Designing an antibody against the FAD assembly factor SdhE

The binder covers a surface of helices and loops on SdhE from a Gammaproteobacteria bacterium, where hydrophobic side chains lie among lysines and glutamates. The binder is an antibody Fv. Every structure and binding outcome here comes from computation, not experiment.

Target sequence: MQISKIKWRCRKGLRELDILLTYFVETEYDNLSYKEKDLFLELIDFDSQELFNILLGKEICDQKFLNLIKVIKKVYKLKLNE

Starting design: VH: DVQLQESGPSLVKPSQTLSLTCSVTGDSIIEEINSWIRKFPGNRLEYMGYVHDFGFTGYNPSLKSRISITRDTSKNQYYLDLNSVTTEDTATYYCANFVEGYWGQGTLVTVSA VL: DIVLTQSPATLSVTPGNSVSLSCRASQSVKKFHHWYQQKSHESPRLLIKYANKTESGIPSRFSGSGSGTDFTLSINSVETEDFGMYFCQQSNFNVDTFGGGTKLEIK

Folding the sequences together gives this model.
Amino acid sequence: MQISKIKWRCRKGLRELDILLTYFVETEYDNLSYKEKDLFLELIDFDSQELFNILLGKEICDQKFLNLIKVIKKVYKLKLNE
Amino acid sequence: DVQLQESGPSLVKPSQTLSLTCSVTGDSIIEEINSWIRKFPGNRLEYMGYVHDFGFTGYNPSLKSRISITRDTSKNQYYLDLNSVTTEDTATYYCANFVEGYWGQGTLVTVSA
Amino acid sequence: DIVLTQSPATLSVTPGNSVSLSCRASQSVKKFHHWYQQKSHESPRLLIKYANKTESGIPSRFSGSGSGTDFTLSINSVETEDFGMYFCQQSNFNVDTFGGGTKLEIK
């Protein structure tokens, strides 16, 4: 799937969520394995509020997503420390 | 172990800004969600809002025009600013960490002329 | 806005008896529901998170149940140290809310 289509899907309608997901796609998506890319595409199809709660640490998701969630959060934390 | 401690003025005049600091100490730095909660006379609790490690915030709609919650990761602190206070803002203010359920001891702030 | 309604407002109990405290949400909060105890001049103490997960160090006589809109805190064989205020909290949405509280007092 092309990056432009993935970025369009990352527009979940919550400003902070959209920023976080778009940054990840622009910087790290291409570095993901095929399995991780499939998981990411599944993850961004979650309900917007549910996904935002997961990324904020208010909600725990299926174990198959745990490592991907950690990477998404780490990538954004590194951006904040630039 | 994580410890939270509120600091700031105990008396504020109406129309001023109430500014409080939460200092976080212990093994971990600022948790992902860092909250402010207040308890009014009469034992009612109100969630005021949070700031996340990413700088994202969420505010109680009843306060959204008056409240600002910010953080300084280098100092392991986060802050509450509540503008244009009235006597109805008299309460005990707590900082709290959602994930581990830690609360500061609370600081009573009285808004009085 | 999510409203949490706690009942009863006051519950009088003789030590040794068991009680249940109710919290109802105005719309589903799934399992993102928590219980706190607060004694006079103390900070709130987290008892139960995610509806039924008892926090470390909390006596086993405390338990939580429910999901969606109806939640219950149960205290088996109330002890004198259990008297005080009990609050419920929801965290299913961006901004949390608290219930109005239940006062547990000696009969």

H: and L: mark the antibody's heavy and light chains, each numbered sequentially, and residues without a prefix belong to the target. Each trial edits the parent sequence, meaning the best design so far.

Trial 1. H:F98 grazes K58, and L:F93 hydrogen-bonds to K58 through its backbone. What follows from F to L at position H:98 and F to G at position L:93? Prediction: The pair is predicted to stabilize the complex greatly and becomes the parent sequence. H:L98 has no steady contact, the backbone of L:G93 bonds to N53, and L:F32 reaches E50, although H:D53 loses its salt bridge to K77. Shedding bulk may let the loops settle closer.

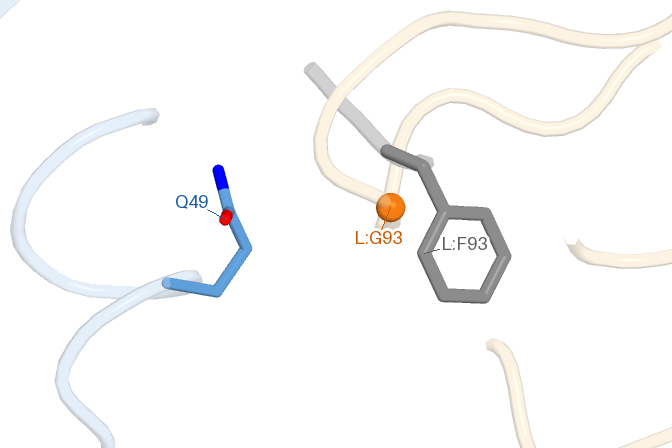
F to G at position L:93 near Q49, with the old side chain gray, the new one orange and target residues blue. Throughout, dashed lines are the polar contacts of just the one model drawn; some don't hold up in repeat predictions, and the text doesn't count them.

Trial 2. H:H52 touches L56 and bonds to its backbone, while H:F56 lies against E16, F52, L56 and Y76. How do H to S at position H:52 and F to I at position H:56 fare? Prediction: The variant is far inferior by the score, with no reliable placement on the target. Losing one or both rings may remove an anchor.

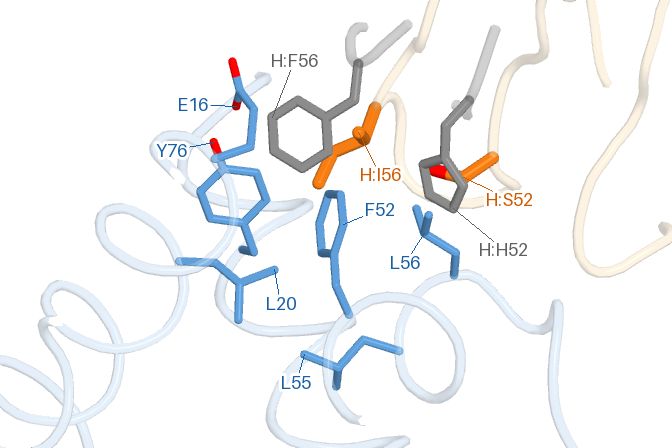
F to I at position H:56 and H to S at position H:52, with E16, F52, L56 and Y76.

Trial 3. H:F54 contacts L20, K73, Y76, K77 and L80, beside the patch under H:F56. What about F to L at position H:54 with F to I at position H:56? Prediction: These edits are predicted to destabilize the complex strongly. H:L54 gives up L20 and L80, and H:I56 gives up L56 and Y76. Branched isoleucine probably cannot cover what the flat ring does.

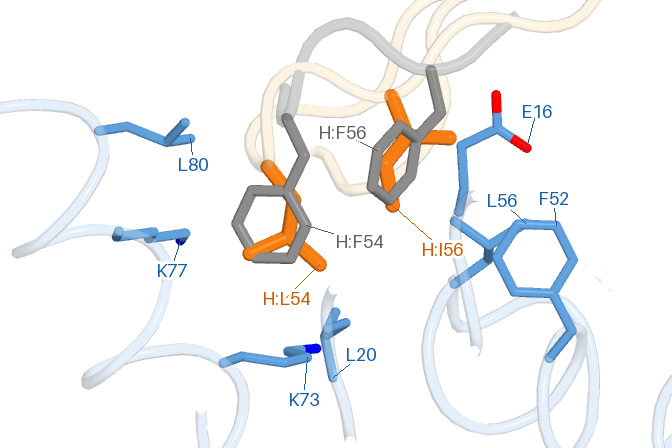
F to L at position H:54 and F to I at position H:56, with L20, F52, L56 and K77.

Trial 4. H:Y50 rests on L56, and L:D96 forms a salt bridge with K58. What happens with Y to I at position H:50 and D to N at position L:96? Prediction: By the score, this design is much inferior. The binder shifts, H:I50 meets G57, and L:N96 bonds to the K58 backbone. Losing the charge pair, the tyrosine's cover or both may loosen the fit.

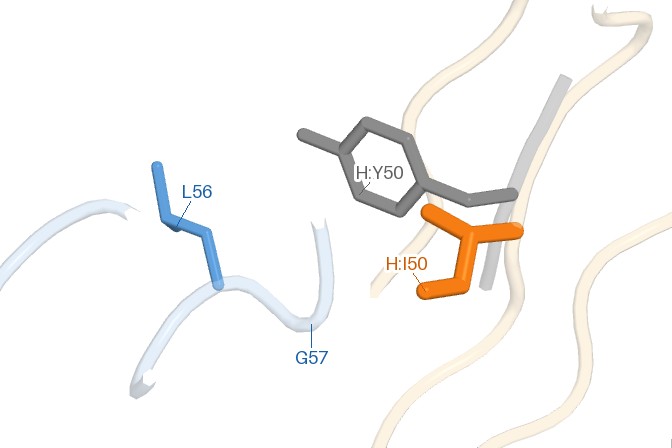
Y to I at position H:50 near L56 and G57, with the old binder overlaid on the new pose.

Trial 5. Salt bridges join H:E32 to K73 and L:K30 to E50. What is the effect of E to T at position H:32 and K to R at position L:30? Prediction: A large destabilization is predicted. L:R30 bridges both E50 and E59, but H:T32 has no lasting contact, and several light-chain contacts disappear. The added bridge apparently cannot offset these losses, which include the link to K73.

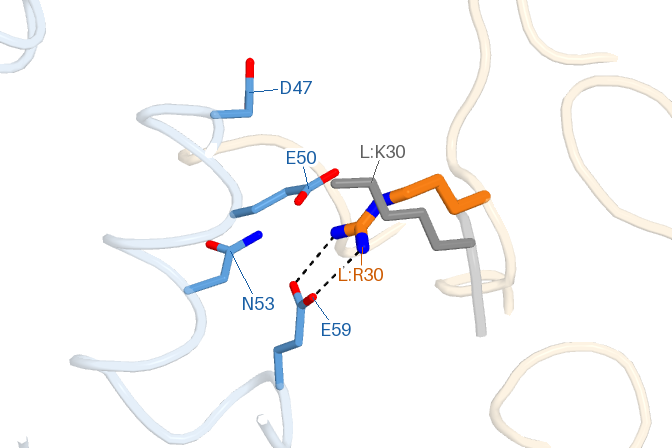
K to R at position L:30, with D47, E50, N53 and E59.

Trial 6. H:F54 sits against the helix bearing Y76, and L:F32 touches E50 and E59. Where do F to D at position H:54 and F to S at position L:32 lead? Prediction: The result is far inferior by the score. The antibody binds differently in the model, with H:D54 pairing with K70 and L:S32 bonding to D62. Aspartate likely suits the hydrophobic part of the original site poorly.

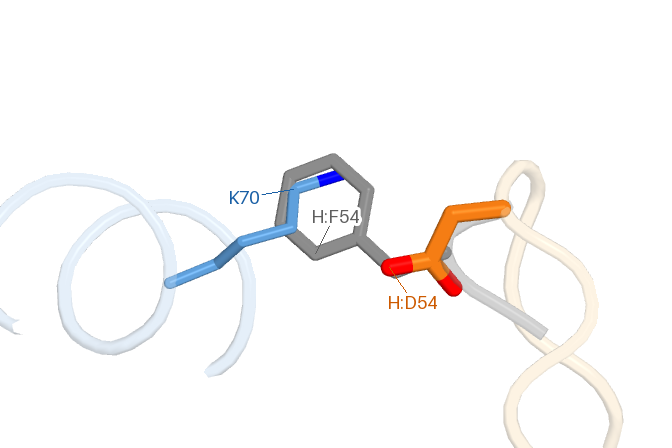
F to D at position H:54 near K70, with the old binder overlaid on the new pose.

Trial 7. H:F56 covers the patch around F52, whereas L:N94 only brushes Q49 and K58. How does the complex respond to F to I at position H:56 and N to S at position L:94? Prediction: It is predicted to be greatly destabilized, and its arrangement becomes uncertain. Isoleucine at H:56 has now fared badly with different partners, which suggests the ring matters.

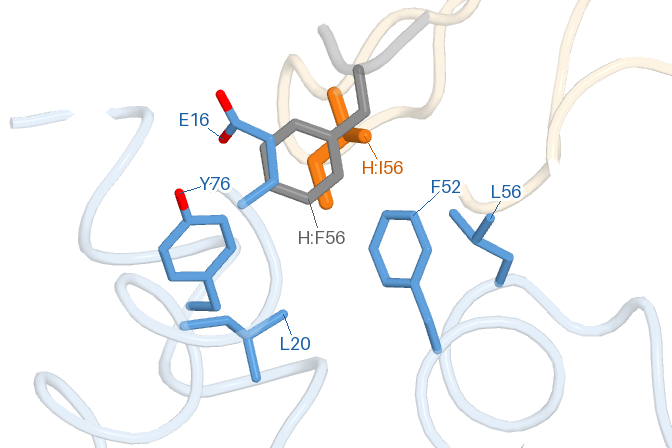
F to I at position H:56, with E16, L20, F52, L56 and Y76.

Trial 8. H:F54 spans L20 to L80, while L:S91 bonds to E59 and, through its backbone, to N53. What comes of F to V at position H:54 and S to N at position L:91? Prediction: The score marks this variant as much inferior, and no dependable binding geometry emerges. Valine may be too short, or asparagine may disturb the light-chain bonds.

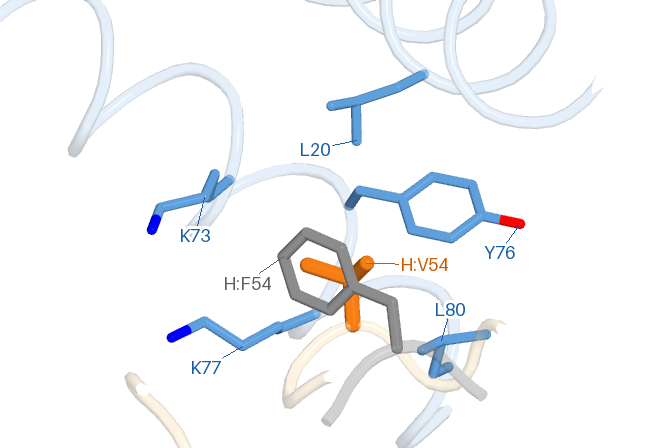
F to V at position H:54, with L20, K73, Y76, K77 and L80.

Trial 9. H:F54 still lies against Y76 and its neighbors, and L:F32 against E50 and E59. What about F to L at position H:54 with F to K at position L:32? Prediction: The edits are predicted to stabilize the complex and are carried forward. H:L54 keeps all the ring's partners except L20, and L:K32 forms salt bridges with both glutamates. Charge matching plausibly helps. Leucine's different showing in trial 3 may reflect the edit at H:56 there.

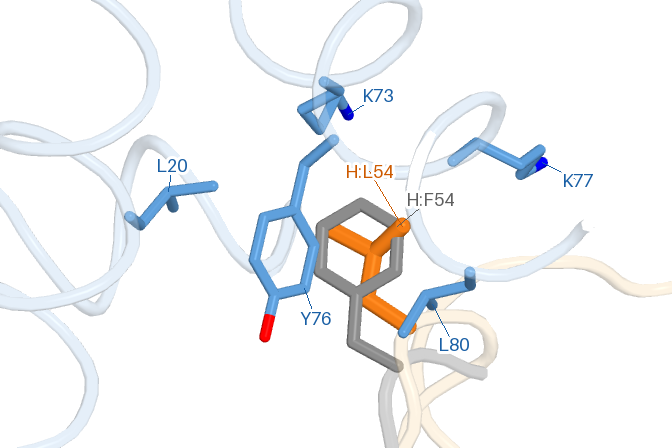
F to L at position H:54, with L20, K73, Y76, K77 and L80.

Trial 10. H:L54 touches K73, Y76, K77 and L80, and H:V99 touches K58. How do L to T at position H:54 and V to L at position H:99 compare? Prediction: They are inferior to the parent sequence by the score. H:T54 retains only Y76 and K77, H:L99 moves to I60, and L:N92 and L:G93 lose backbone bonds. Threonine may underfill its site while leucine crowds the K58 loop.

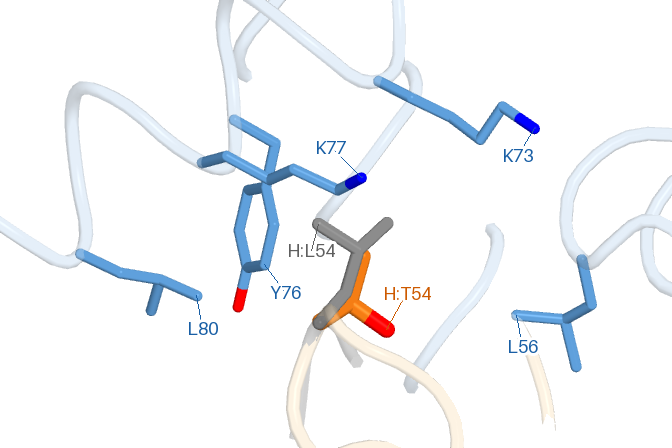
L to T at position H:54, with K73, Y76, K77 and L80.

Trial 11. H:L54 lies by Y76, and H:F56 now contacts E16, L20, F52, L56 and Y76. What follows from L to F at position H:54 and F to S at position H:56? Prediction: Strong destabilization is predicted, with no trustworthy placement of the binder. Earlier parents carry H:F54, so the likelier cause is a small polar serine leaving the hydrophobic patch uncovered.

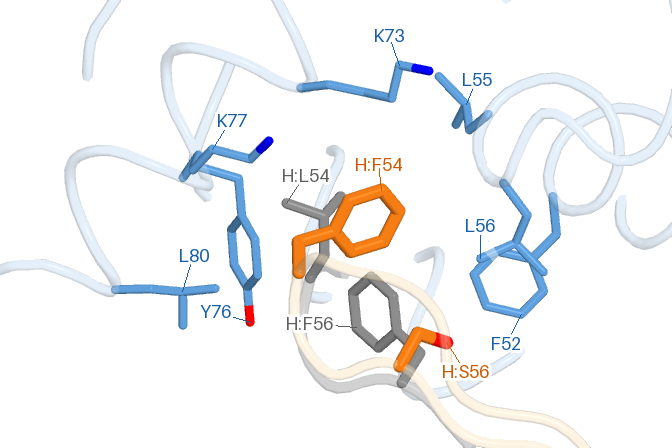
L to F at position H:54 and F to S at position H:56, overlaid on the earlier pose, with F52, L56 and Y76.

Trial 12. H:H52 touches L56 and bonds to its backbone, and H:V99 leans on K58. What happens with H to S at position H:52 and V to A at position H:99? Prediction: This variant is superior by the score and becomes the parent sequence. H:S52 only skims L56, H:A99 keeps K58, and H:D53 gains salt bridges to K73 and K77. Smaller side chains may let the aspartate approach. This also points to H:I56 as the main trouble in trial 2.

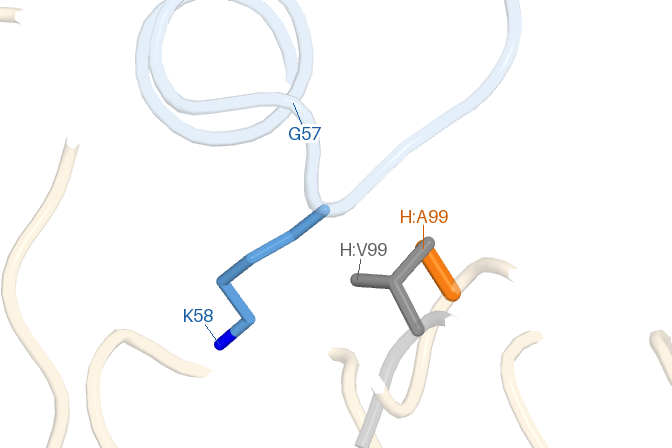
V to A at position H:99, with G57 and K58.

Trial 13. H:L54 contacts K73, Y76 and K77, while L:Y50 touches E59 and I60 and bonds to the I60 backbone. What do L to G at position H:54 and Y to F at position L:50 do? Prediction: They are predicted to destabilize the complex severely, leaving its geometry unresolved. Glycine removes a hydrophobic side chain and phenylalanine removes a hydroxyl, and either could matter.

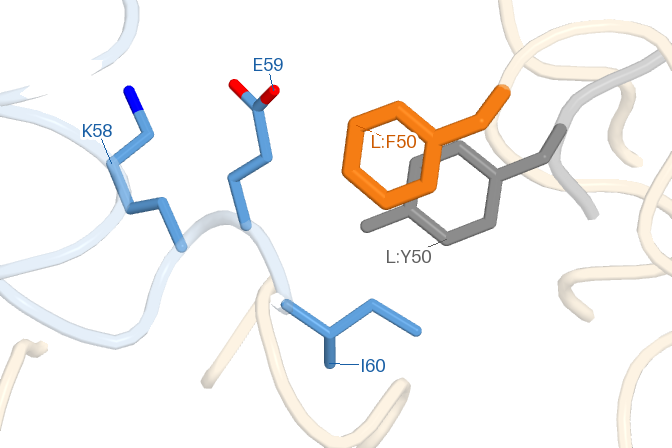
Y to F at position L:50, with K58, E59 and I60.

Trial 14. H:I33 touches K58, and the backbone of L:N94 bonds to it. How do I to E at position H:33 and N to R at position L:94 fare? Prediction: By the score, the pair is far inferior. H:E33 touches K58 without forming a salt bridge, L:R94 bridges to E16, and L:G93 loses its K58 bond. Burying an unpaired charge may be costly, but the contacts do not fully explain the drop.

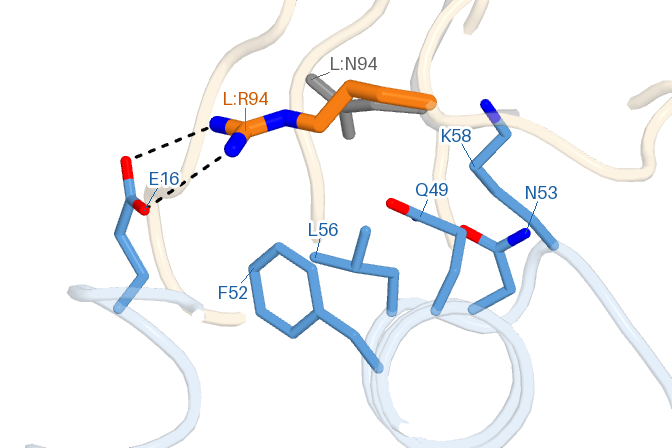
N to R at position L:94, with E16, Q49, F52 and K58.

Trial 15. H:Y50 rests on L56, and the backbone of L:G93 bonds to N53 and K58. What about Y to I at position H:50 with G to T at position L:93? Prediction: The complex is predicted to be much destabilized. H:I50 touches L56 and K58, but L:T93 loses N53 and H:F56 loses L56. Threonine may restrict the loop, although H:I50 also accompanies the decline in trial 4.

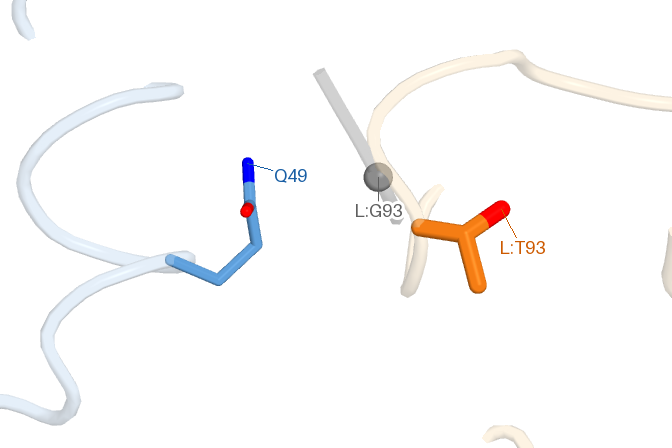
G to T at position L:93, near Q49.

Trial 16. H:D53 bridges K73 and K77, and the backbone of L:S91 bonds to N53. What is the effect of D to E at position H:53 and S to R at position L:91? Prediction: The variant is inferior by the score. H:E53 preserves both bridges, while L:R91 bonds to the K58 backbone and brings its positive charge near that lysine. Repulsion is a plausible cause.

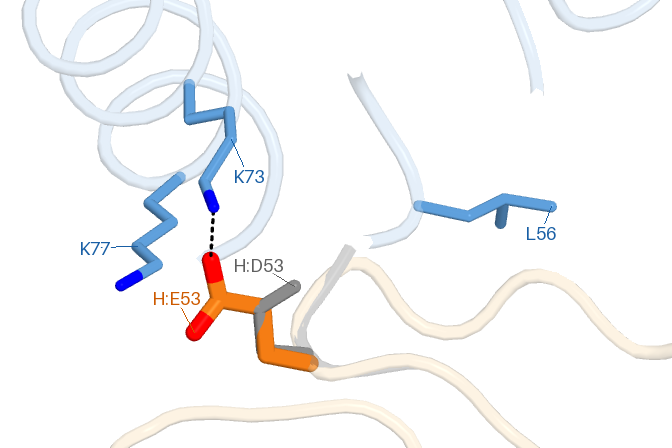
D to E at position H:53, with L56, K73 and K77.

Trial 17. H:I33 and L:N94 both engage K58, the latter through its backbone. What comes of I to V at position H:33 and N to H at position L:94? Prediction: These edits are predicted to destabilize the complex. H:V33 touches G57 and K58, but L:H94 only grazes Q49 and K58, and both it and L:G93 lose their K58 bonds. Histidine may distort this loop.

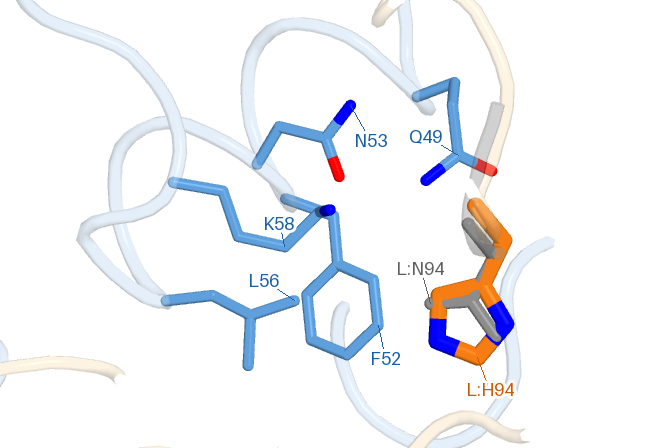
N to H at position L:94, with Q49, N53 and K58.

The best design comes from trial 12 and retains the edits of trials 1 and 9. It is far superior to the start by the score, and its interface is modelled with confidence.

Final design: VH: DVQLQESGPSLVKPSQTLSLTCSVTGDSIIEEINSWIRKFPGNRLEYMGYVSDLGFTGYNPSLKSRISITRDTSKNQYYLDLNSVTTEDTATYYCANLAEGYWGQGTLVTVSA VL: DIVLTQSPATLSVTPGNSVSLSCRASQSVKKKHHWYQQKSHESPRLLIKYANKTESGIPSRFSGSGSGTDFTLSINSVETEDFGMYFCQQSNGNVDTFGGGTKLEIK

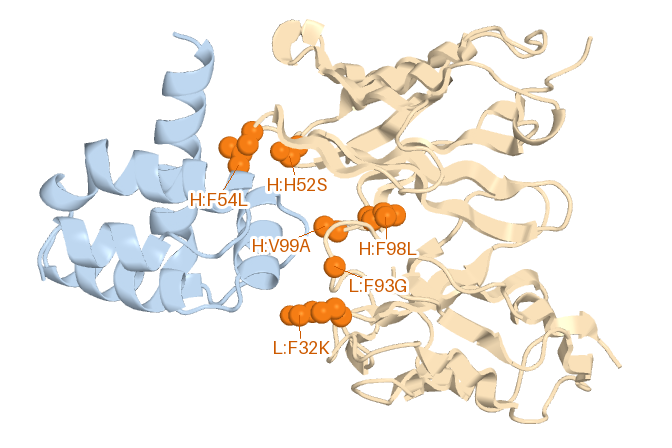
The final complex, with the target pale blue, the binder pale orange and side chains that differ from the start as orange spheres.

Because edits come in pairs, single-position preferences remain inferences. The predictions favor an aromatic ring at H:56 over F52, L56 and Y76, a sizeable hydrophobic residue such as leucine at H:54, and tyrosines at H:50 and L:50. They also favor matched charges: acids at H:32 and H:53 for K73 and K77, aspartate at L:96 for K58, and lysine at L:32 for E50 and E59.

Small residues appear to suit H:52, H:99 and L:93, and the backbone of L:91 to L:94 should keep its bonds to N53 and K58. The predictions argue against removing the H:56 ring, putting short or polar residues at H:54, replacing L:N94, and placing bulk or positive charge beside K58.